# Designing a minibinder against a bS18 acetyltransferase

The site on this protein poses a problem of mixed chemistry. Aromatic and aliphatic side chains lie among acidic and basic ones, so a binder must cover nonpolar surface while accommodating charges of both signs. The target was [ribosomal protein bS18]-alanine N-acetyltransferase from Mycoplasmatota, and the binder was a helical protein of 74 residues.

Target sequence: MIRQAKELDIPAIVRLEEQAFNHSLGYTFYVHEILHNPSSIIYICELNHQIIGVLGIRLLDENAEILNLVVDENYRAQGYGKKLMNEAFKVLEEKQIKNFTLEVRKSNKQARRFYESLGFNNIYIRKDYYENEDAYVYIKEVTL

Starting binder: MKDLNKLYTREEALAEFKRRSPRGFKRLGDDAERSLRRYLKSMGHDPNAPYVTEKHLEYFVNQQEAIAVFKEQQ

A model of the two together, with the target as the first chain:
């Protein structure tokens, strides 16, 4: 089941991020995003009362920036990331979002292939955006 | 102790953002000013006000720093 995150979900979201990256945006960040930022949208994927995926988005004008997409290690490569992204595309296109954007490390070929498979295209490269590494900037344009 | 009511022009607020969180500022690039305005609106503050308080500036900067640090770990 895919739904928007609630405050009670935050500890599980933080745990998922820490397990995936050894780092999280953190509890305080998510409290602000969920309770106080109407330009922030956080989707979760829940299975058997367990949060197995998180998709964080920030809106700016007609653009939706993907901040993060995390799927539990034991559930990867089973389509949950694609399902989260497709739900976001469906909902936000109805809200007149025209573009989805994100940045990926040049070396992260798996993420690059994943986003390309969803219709994102690399539009330019930000030199040294990450410490000692370029970022590929991707855009997915909404076609009416 | 920091004066949370101190006022910054928008130019000064952007300069302080860049100084306090170079990586957060770099991440936003040309979107920095619009992002600050959007944040102020989301907090119920006039996004076109000629001044920004230290309170709002600090919170915005801390959020952008958190995002930048998190993305660096990706």
């Amino acid at each position: 089941m895919i739904r928007q995150a609630k405050e009670l979900d935050i500890p599980a979201i933080v745990r998922l991020e820490e397990q995936a990256f050894n780092h999280s945006l953190g509890y305080t960040f998510y409290v602000h995003e969920i309770l106080h930022n109407p330009s922030s949208i956080i989707y979760i994927c829940e299975l058997n009362h367990q949060i197995i995926g998180v998709l964080g988005i920030r809106l700016l004008d007609e653009n939706a920036e993907i901040l993060n997409l995390v799927v539990d290690e034991n559930y990867r490569a089973q389509g949950y990331g694609k399902k989260l992204m497709n739900e976001a595309f469906k909902v936000l296109e109805e809200k007149q979002i025209k573009n989805f954007t994100l940045e990926v490390r040049k070396s992260n070929k798996q993420a690059r292939r994943f986003y390309e498979s969803l219709g994102f295209n690399n539009i330019y490269i930000r030199k040294d955006y990450y410490e000692n590494e370029d970022a590929y900037v991707y855009i997915k344009e909404v076609t009416l | 102790m920091k004066d949370l009511n101190k006022l910054y022009t928008r130019e000064e607020a952007l300069a302080e953002f860049k100084r306090r969180s170079p990586r957060g500022f770099k991440r936003l690039g040309d979107d920095a000013e619009r992002s600050l305005r959007r944040y102020l609106k989301s907090m119920g503050h006039d996004p076109n006000a000629p001044y920004v308080t230290e309170k709002h500036l600090e919170y915005f900067v801390n959020q952008q720093e958190a995002i930048a640090v998190f993305k660096e770990q990706q």

All structures and outcomes here are predictions from a structural model, plausible but never verified by measurement. Each step made substitutions in the parent, the best binder so far, and the residues they are said to contact belong to the target.

## Helix 4 and its neighbors

Step 1 introduced S42T and F70Y, and the predicted interface became weaker. In the parent, Ser42 on helix 3 lay against Pro38, while Phe70 on helix 4 filled a pocket formed by target Glu17, Phe21, His23, Ser24, Leu25 and Asn68. The variant could not be placed reliably, so the effects of the added methyl and hydroxyl were unknown.

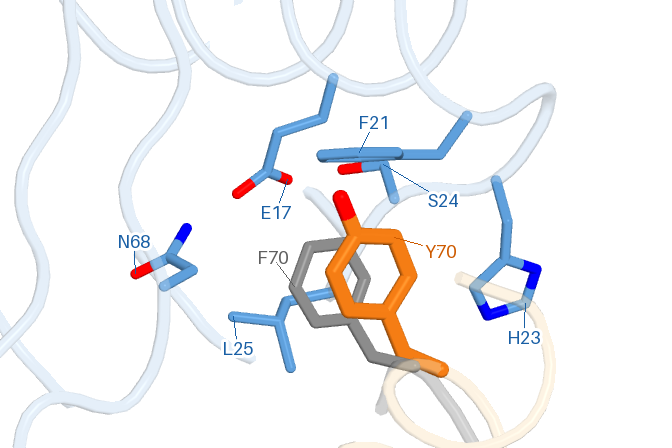
F70Y laid onto the parent's pose near target Glu17, Phe21, His23 and Leu25, with the old side chain gray, the new one orange and target residues blue. In every panel, a dashed line is a polar contact in that particular model; only those that persist from model to model count as bonds in the text.

Step 2 combined M43N, Q63V and I67Y, and computed as negative for binding. Binder Met43 had touched His32, Gln63 both Phe29 and His32, and Ile67 both Phe29 and Leu67. Reshaping all three may have disturbed this shared patch, although no dependable pose emerged.

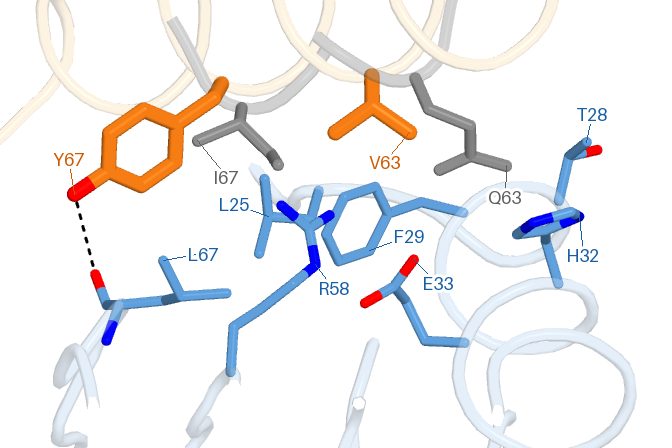
I67Y and Q63V near target Phe29, His32 and Leu67.

With R27D, Q63Y and Q64E in step 3, the modelled grip tightened greatly. On helix 2, binder Arg27 had paired with Glu65. Asp27 paired with Arg58 instead and hydrogen-bonded to Tyr129, despite lying near the target's acidic Glu65 and Glu103. Binder Glu64 also formed a salt bridge to Arg58, which Gln64 had only grazed, and Lys71 took over the pairing with Glu65.

Binder Tyr63 kept the Phe29 contact and added hydrogen bonds to Glu33 and Asn37. Better charge matching and the tyrosine's longer reach may both have helped. All three substitutions were carried forward.

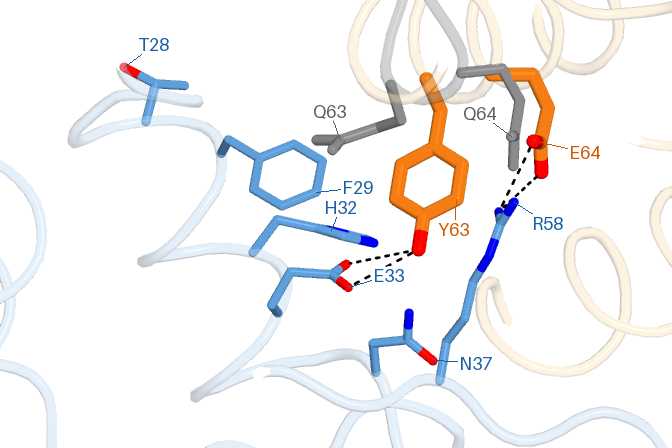
Q63Y and Q64E near target Phe29, Glu33, Asn37 and Arg58.

## The Phe21 pocket and nearby charges

Under R34M and F70M in step 4, the predicted interface became much weaker. Binder Met34 lost the arginine's contact with Leu60 and its salt bridge to Asp61. Met70 remained in the pocket but no longer reached Glu17 or Asn68, suggesting that a flexible chain filled it less well than a ring.

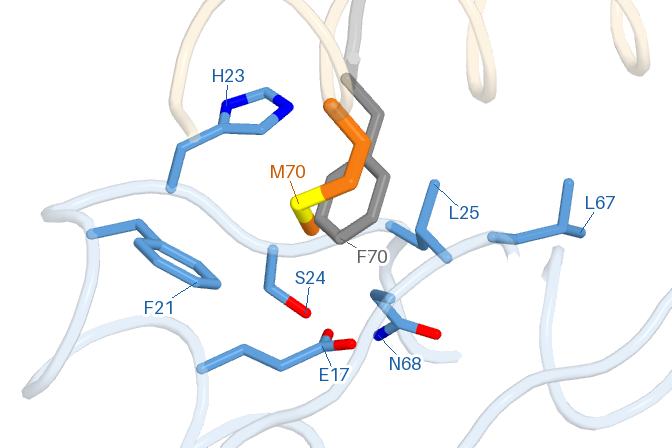
F70M among target Glu17, Phe21, His23, Leu25 and Asn68.

Step 5, with S35K, F70W and K71I, computed as strongly negative for binding. The binding mode was uncertain, but isoleucine could not have kept the salt bridges from binder Lys71 to Glu65 and Glu103. The step also enlarged the pocket ring and added a charge where Ser35 had grazed Leu60, so the cause remained open.

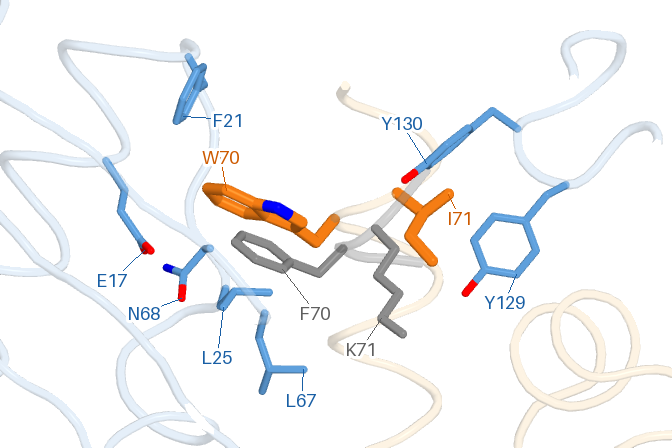
F70W and K71I near target Phe21, Leu25, Leu67 and Tyr129.

In step 6, K26D and K71E loosened the predicted grip sharply, leaving no trustworthy pose. Binder Lys26 had hydrogen-bonded to Arg126 and the Asp128 backbone and rested on Tyr129. At position 71, an acid replaced the partner of two target glutamates, making repulsion a reasonable inference.

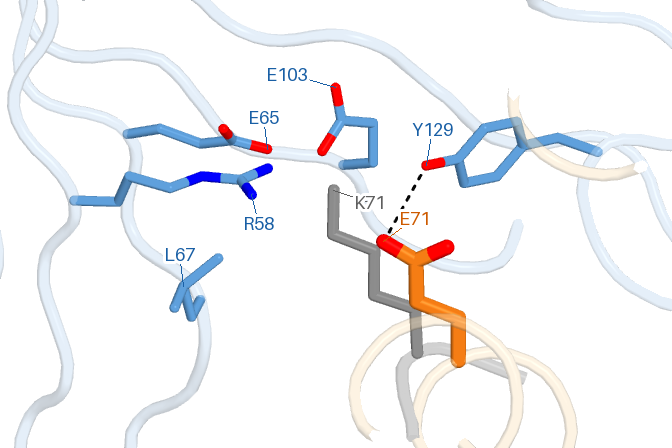
K71E near target Arg58, Glu65 and Glu103.

Step 7 brought R38H, A66G and I67K, and the modelled interface became much weaker. Binder Arg38 had contacted Ser39, Leu59 and Leu60, Ala66 had skimmed Leu25, and Ile67 had lain against Phe29 and Arg58. The model found no secure placement. A lysine beside target Arg58 could have been repelled, and glycine tends to destabilize helices.

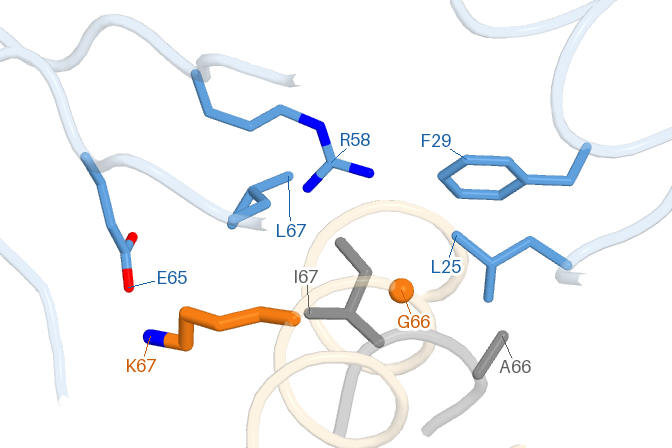
I67K and A66G near target Leu25, Phe29 and Arg58.

For Y63I and F70H in step 8, the computed outcome was strongly negative. Isoleucine could not supply the hydrogen bonds of binder Tyr63, and histidine offered the pocket a smaller, more polar ring. With the pose unresolved, neither explanation could be checked.

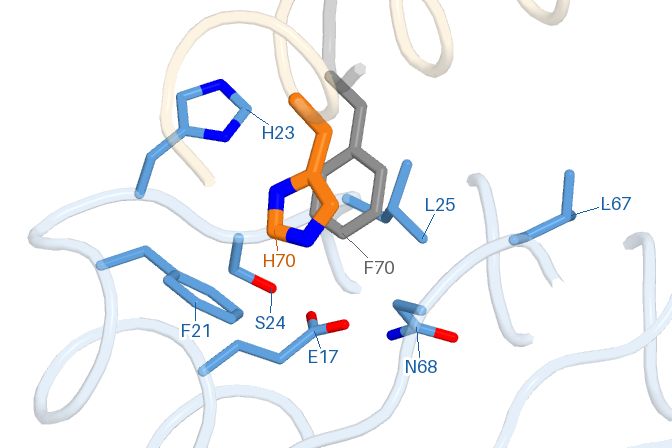
F70H among target Glu17, Phe21, His23 and Leu25.

Step 9 paired I67F with Q73R, and the predicted grip loosened. Binder Phe67 touched Arg58 and Glu65 but left Phe29, while position 73 moved from His23 to Phe21. The whole binder shifted, and its Lys26 lost contact with Arg126, Asp128 and Tyr129. The bulkier ring may have been accommodated at the expense of that distant edge.

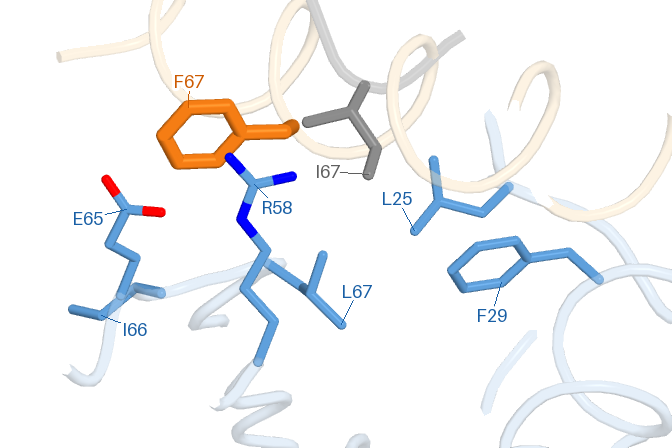
I67F near target Phe29, Arg58 and Glu65.

Under R34S, R38E and F70H in step 10, the predicted interface became weaker. Binder Ser34 made a hydrogen bond to Asp61 in place of a salt bridge and left Leu60. Glu38 bonded to Ser39, and His70 bonded to Glu17 and His23 but lost Asn68. The new polar contacts apparently did not repay what was lost, perhaps because burying polar groups costs them their water.

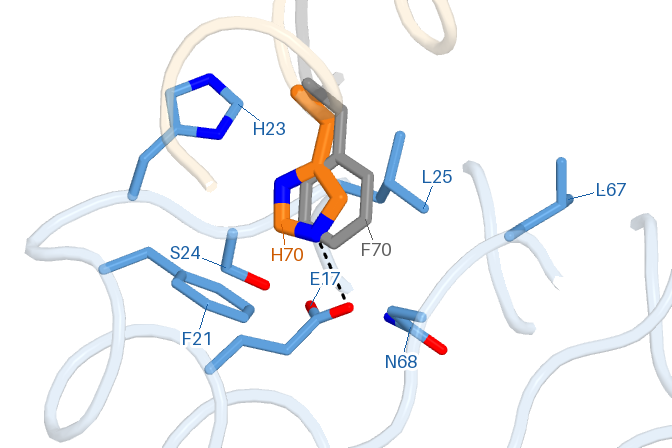
F70H beside target Glu17, His23 and Asn68.

Step 11, with E64M and F70N, computed as strongly negative and gave no reliable pose. Methionine removed the charge with which binder Glu64 had engaged Arg58, and asparagine offered the pocket little nonpolar surface. Either could have accounted for the result.

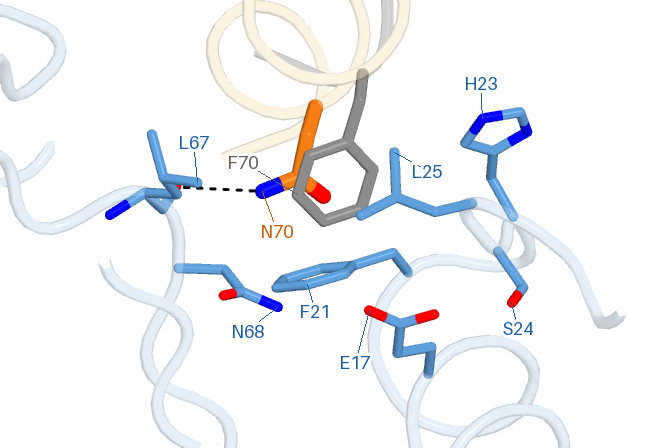
F70N among target Phe21, His23, Leu25 and Asn68.

## Helix 3 and the Leu60 surface

With R34K, S35Y and V69E in step 12, the modelled grip tightened. Binder Lys34 preserved the Leu60 contact and the Asp61 salt bridge. Tyr35 lay across Arg58 and Leu60, where serine had hardly reached, while Glu69 stayed as marginal to His23 as valine had been. The ring's added coverage was a plausible source of the gain, although it was not tested alone. This variant became the parent.

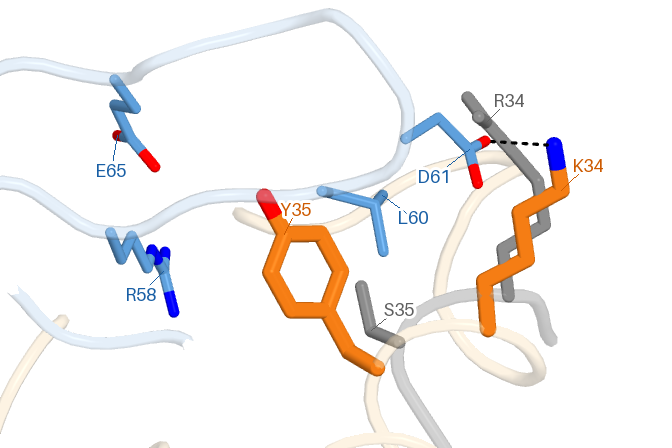
R34K and S35Y near target Arg58, Leu60 and Asp61.

Step 13 introduced R38L and Y39T, and the predicted interface became stronger. Binder Leu38 gave up the arginine's hydrogen bonds to the Ser39 and Leu59 backbones and settled against Leu60, a natural hydrophobic partner. Thr39 made no lasting contact, but the tyrosine had only brushed His32, which binder Tyr59 now engaged through packing and a hydrogen bond. Both substitutions were retained.

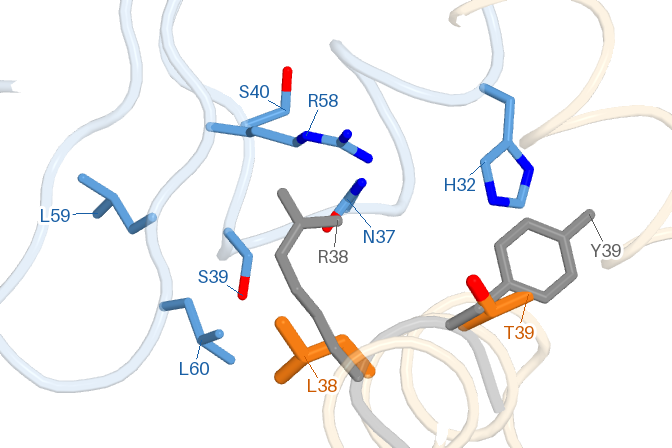
R38L and Y39T near target His32, Ser39, Leu59 and Leu60.

## The Arg105 edge and the adjoining pocket

Step 14 combined S42H, A66G and E72I, and computed as negative for binding. Binder His42 lost the serine's hydrogen bond to His32, while Gly66 remained at the fringe of Leu25. Near the end of helix 4, Glu72 had formed a salt bridge to Arg105 and contacted Tyr130 and Glu131. Ile72 kept the backbone bond to Arg105 but lost the charge pairing and the Tyr130 contact.

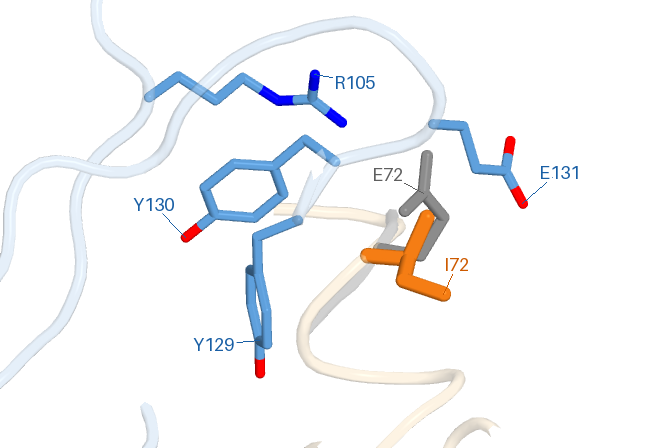
E72I near target Arg105, Tyr130 and Glu131.

In step 15, F70L and K71E loosened the predicted grip markedly. Binder Leu70 no longer reached Glu17 or Ser24. Glu71 lost both of the lysine's salt bridges and its hydrogen bond to Tyr129, and sat near the like charge of target Glu103. This supported the repulsion inferred in step 6, although the pocket had changed too.

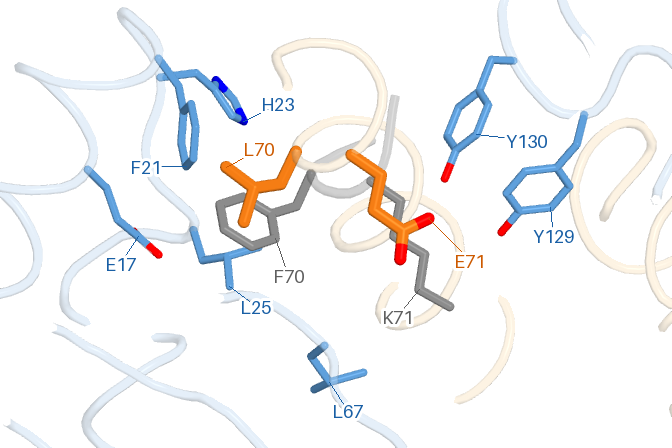
F70L and K71E near target Glu17, Phe21, Leu25 and Tyr129.

Under L28Y and E72F in step 16, the modelled interface became much weaker. Binder Tyr28, on helix 2, hydrogen-bonded to Arg58, which leucine had scarcely touched, but Asp27 lost its salt bridge to that arginine. Phe72 lay against Tyr130 and Glu131 without pairing with Arg105. The loss of two ion pairs probably outweighed the new bond.

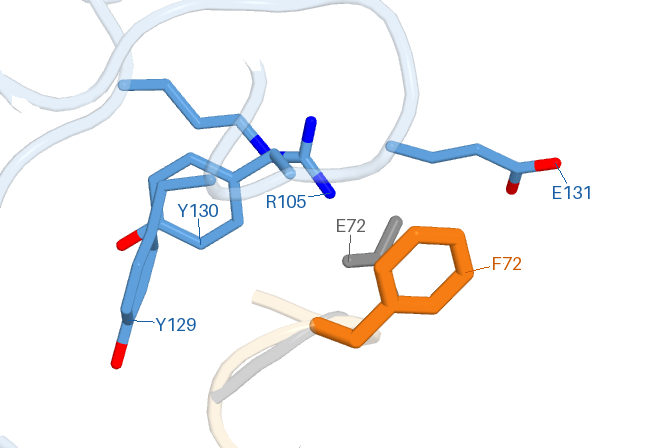
E72F near target Arg105, Tyr130 and Glu131.

For D27K, A66T and F70W in step 17, the computed outcome was about flat, so the parent was kept. Binder Lys27 lost the Arg58 salt bridge but contacted Arg126 and Tyr129, and Thr66 rested more fully on Leu25. Trp70 retained every pocket contact, reached Val70 and hydrogen-bonded to the Leu67 backbone. The pocket could therefore accept a larger ring in the model, though gains and losses may have cancelled.

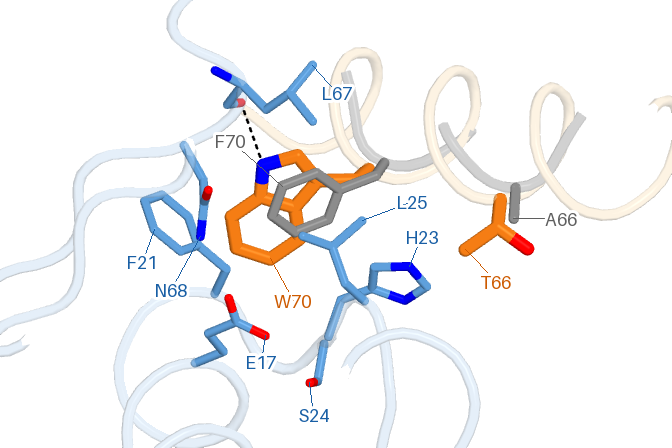
F70W and A66T near target Phe21, Leu25, Leu67 and Asn68.

With Y35N, L38M and E72K in step 18, the predicted grip loosened greatly. Binder Asn35 hydrogen-bonded to Arg58 but left Leu60, which Met38 only skimmed. Lys72 retained just the backbone bond to Arg105. The variant thus gave up both hydrophobic cover and a salt bridge.

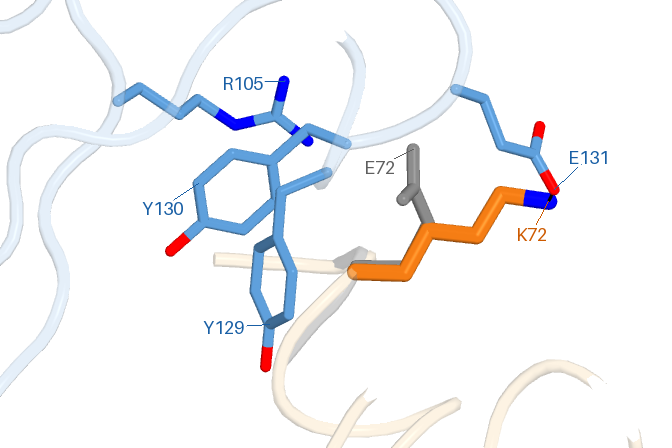
E72K near target Arg105, Tyr130 and Glu131.

Step 19 introduced L38H, F70E and E72H, and the predicted interface became weaker. Binder His38 still touched Leu60. Glu70 hydrogen-bonded to Asn68 and the Leu25 backbone but brought a negative charge close to Glu17. His72 contacted Tyr129 and Tyr130, yet it too lacked the salt bridge to Arg105.

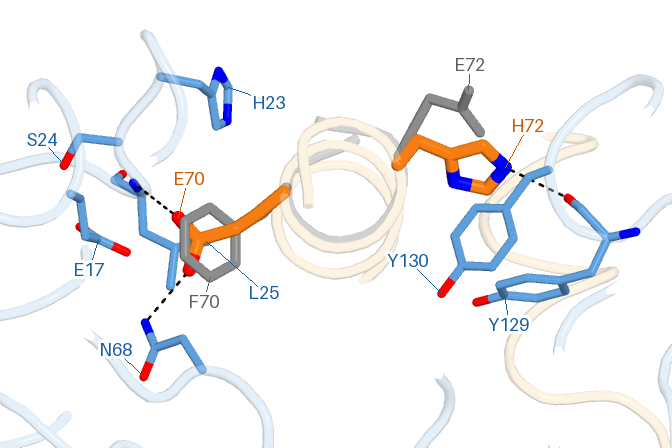
F70E and E72H near target Glu17, Asn68, Tyr129 and Tyr130.

## What the target wants from a binder

The best design was the one from step 13, carrying R27D, R34K, S35Y, R38L, Y39T, Q63Y, Q64E and V69E. Its interface was modelled with confidence, and it was predicted to bind far better than the starting design.

Final binder: MKDLNKLYTREEALAEFKRRSPRGFKDLGDDAEKYLRLTLKSMGHDPNAPYVTEKHLEYFVNYEEAIAEFKEQQ

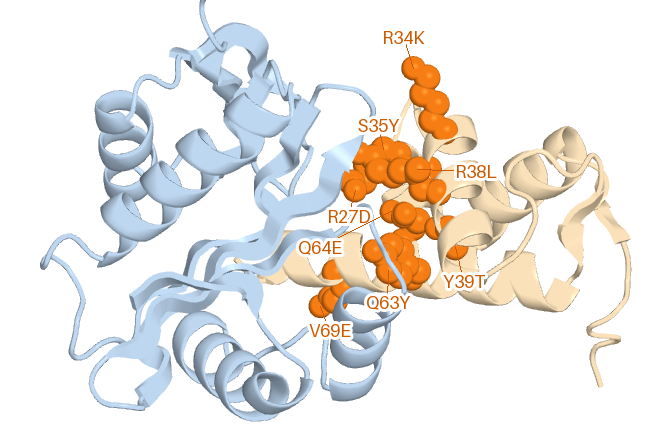
The final complex, with the target pale blue, the binder pale orange and side chains that differ from the start as orange spheres.

Because substitutions always came in groups, the preference at any one position remains an inference. On binder helix 4, the predictions favored a large aromatic ring at 70 for the Phe21 pocket, either phenylalanine or possibly tryptophan. They also favored isoleucine at 67 against Phe29, and tyrosines at 59 and 63 to pack and hydrogen-bond around His32 and Glu33. On helix 3, they favored Tyr35 and Leu38 covering Leu60, with a small serine at 42 beside His32.

The favored charges complemented the target's: binder Lys71 with Glu65 and Glu103, Glu72 with Arg105, Glu64 with Arg58, and a base at 34 with Asp61. Binder Asp27 also paired with Arg58, although lysine was tolerated there in one combination, and Lys26 held the edge around Arg126.

The predictions argued against removing or reversing the charges at binder positions 71 and 72, placing smaller or more polar residues at 70, adding bulk or charge at 67, and putting glycine at 66. New hydrogen bonds generally did not make up for lost packing or lost salt bridges.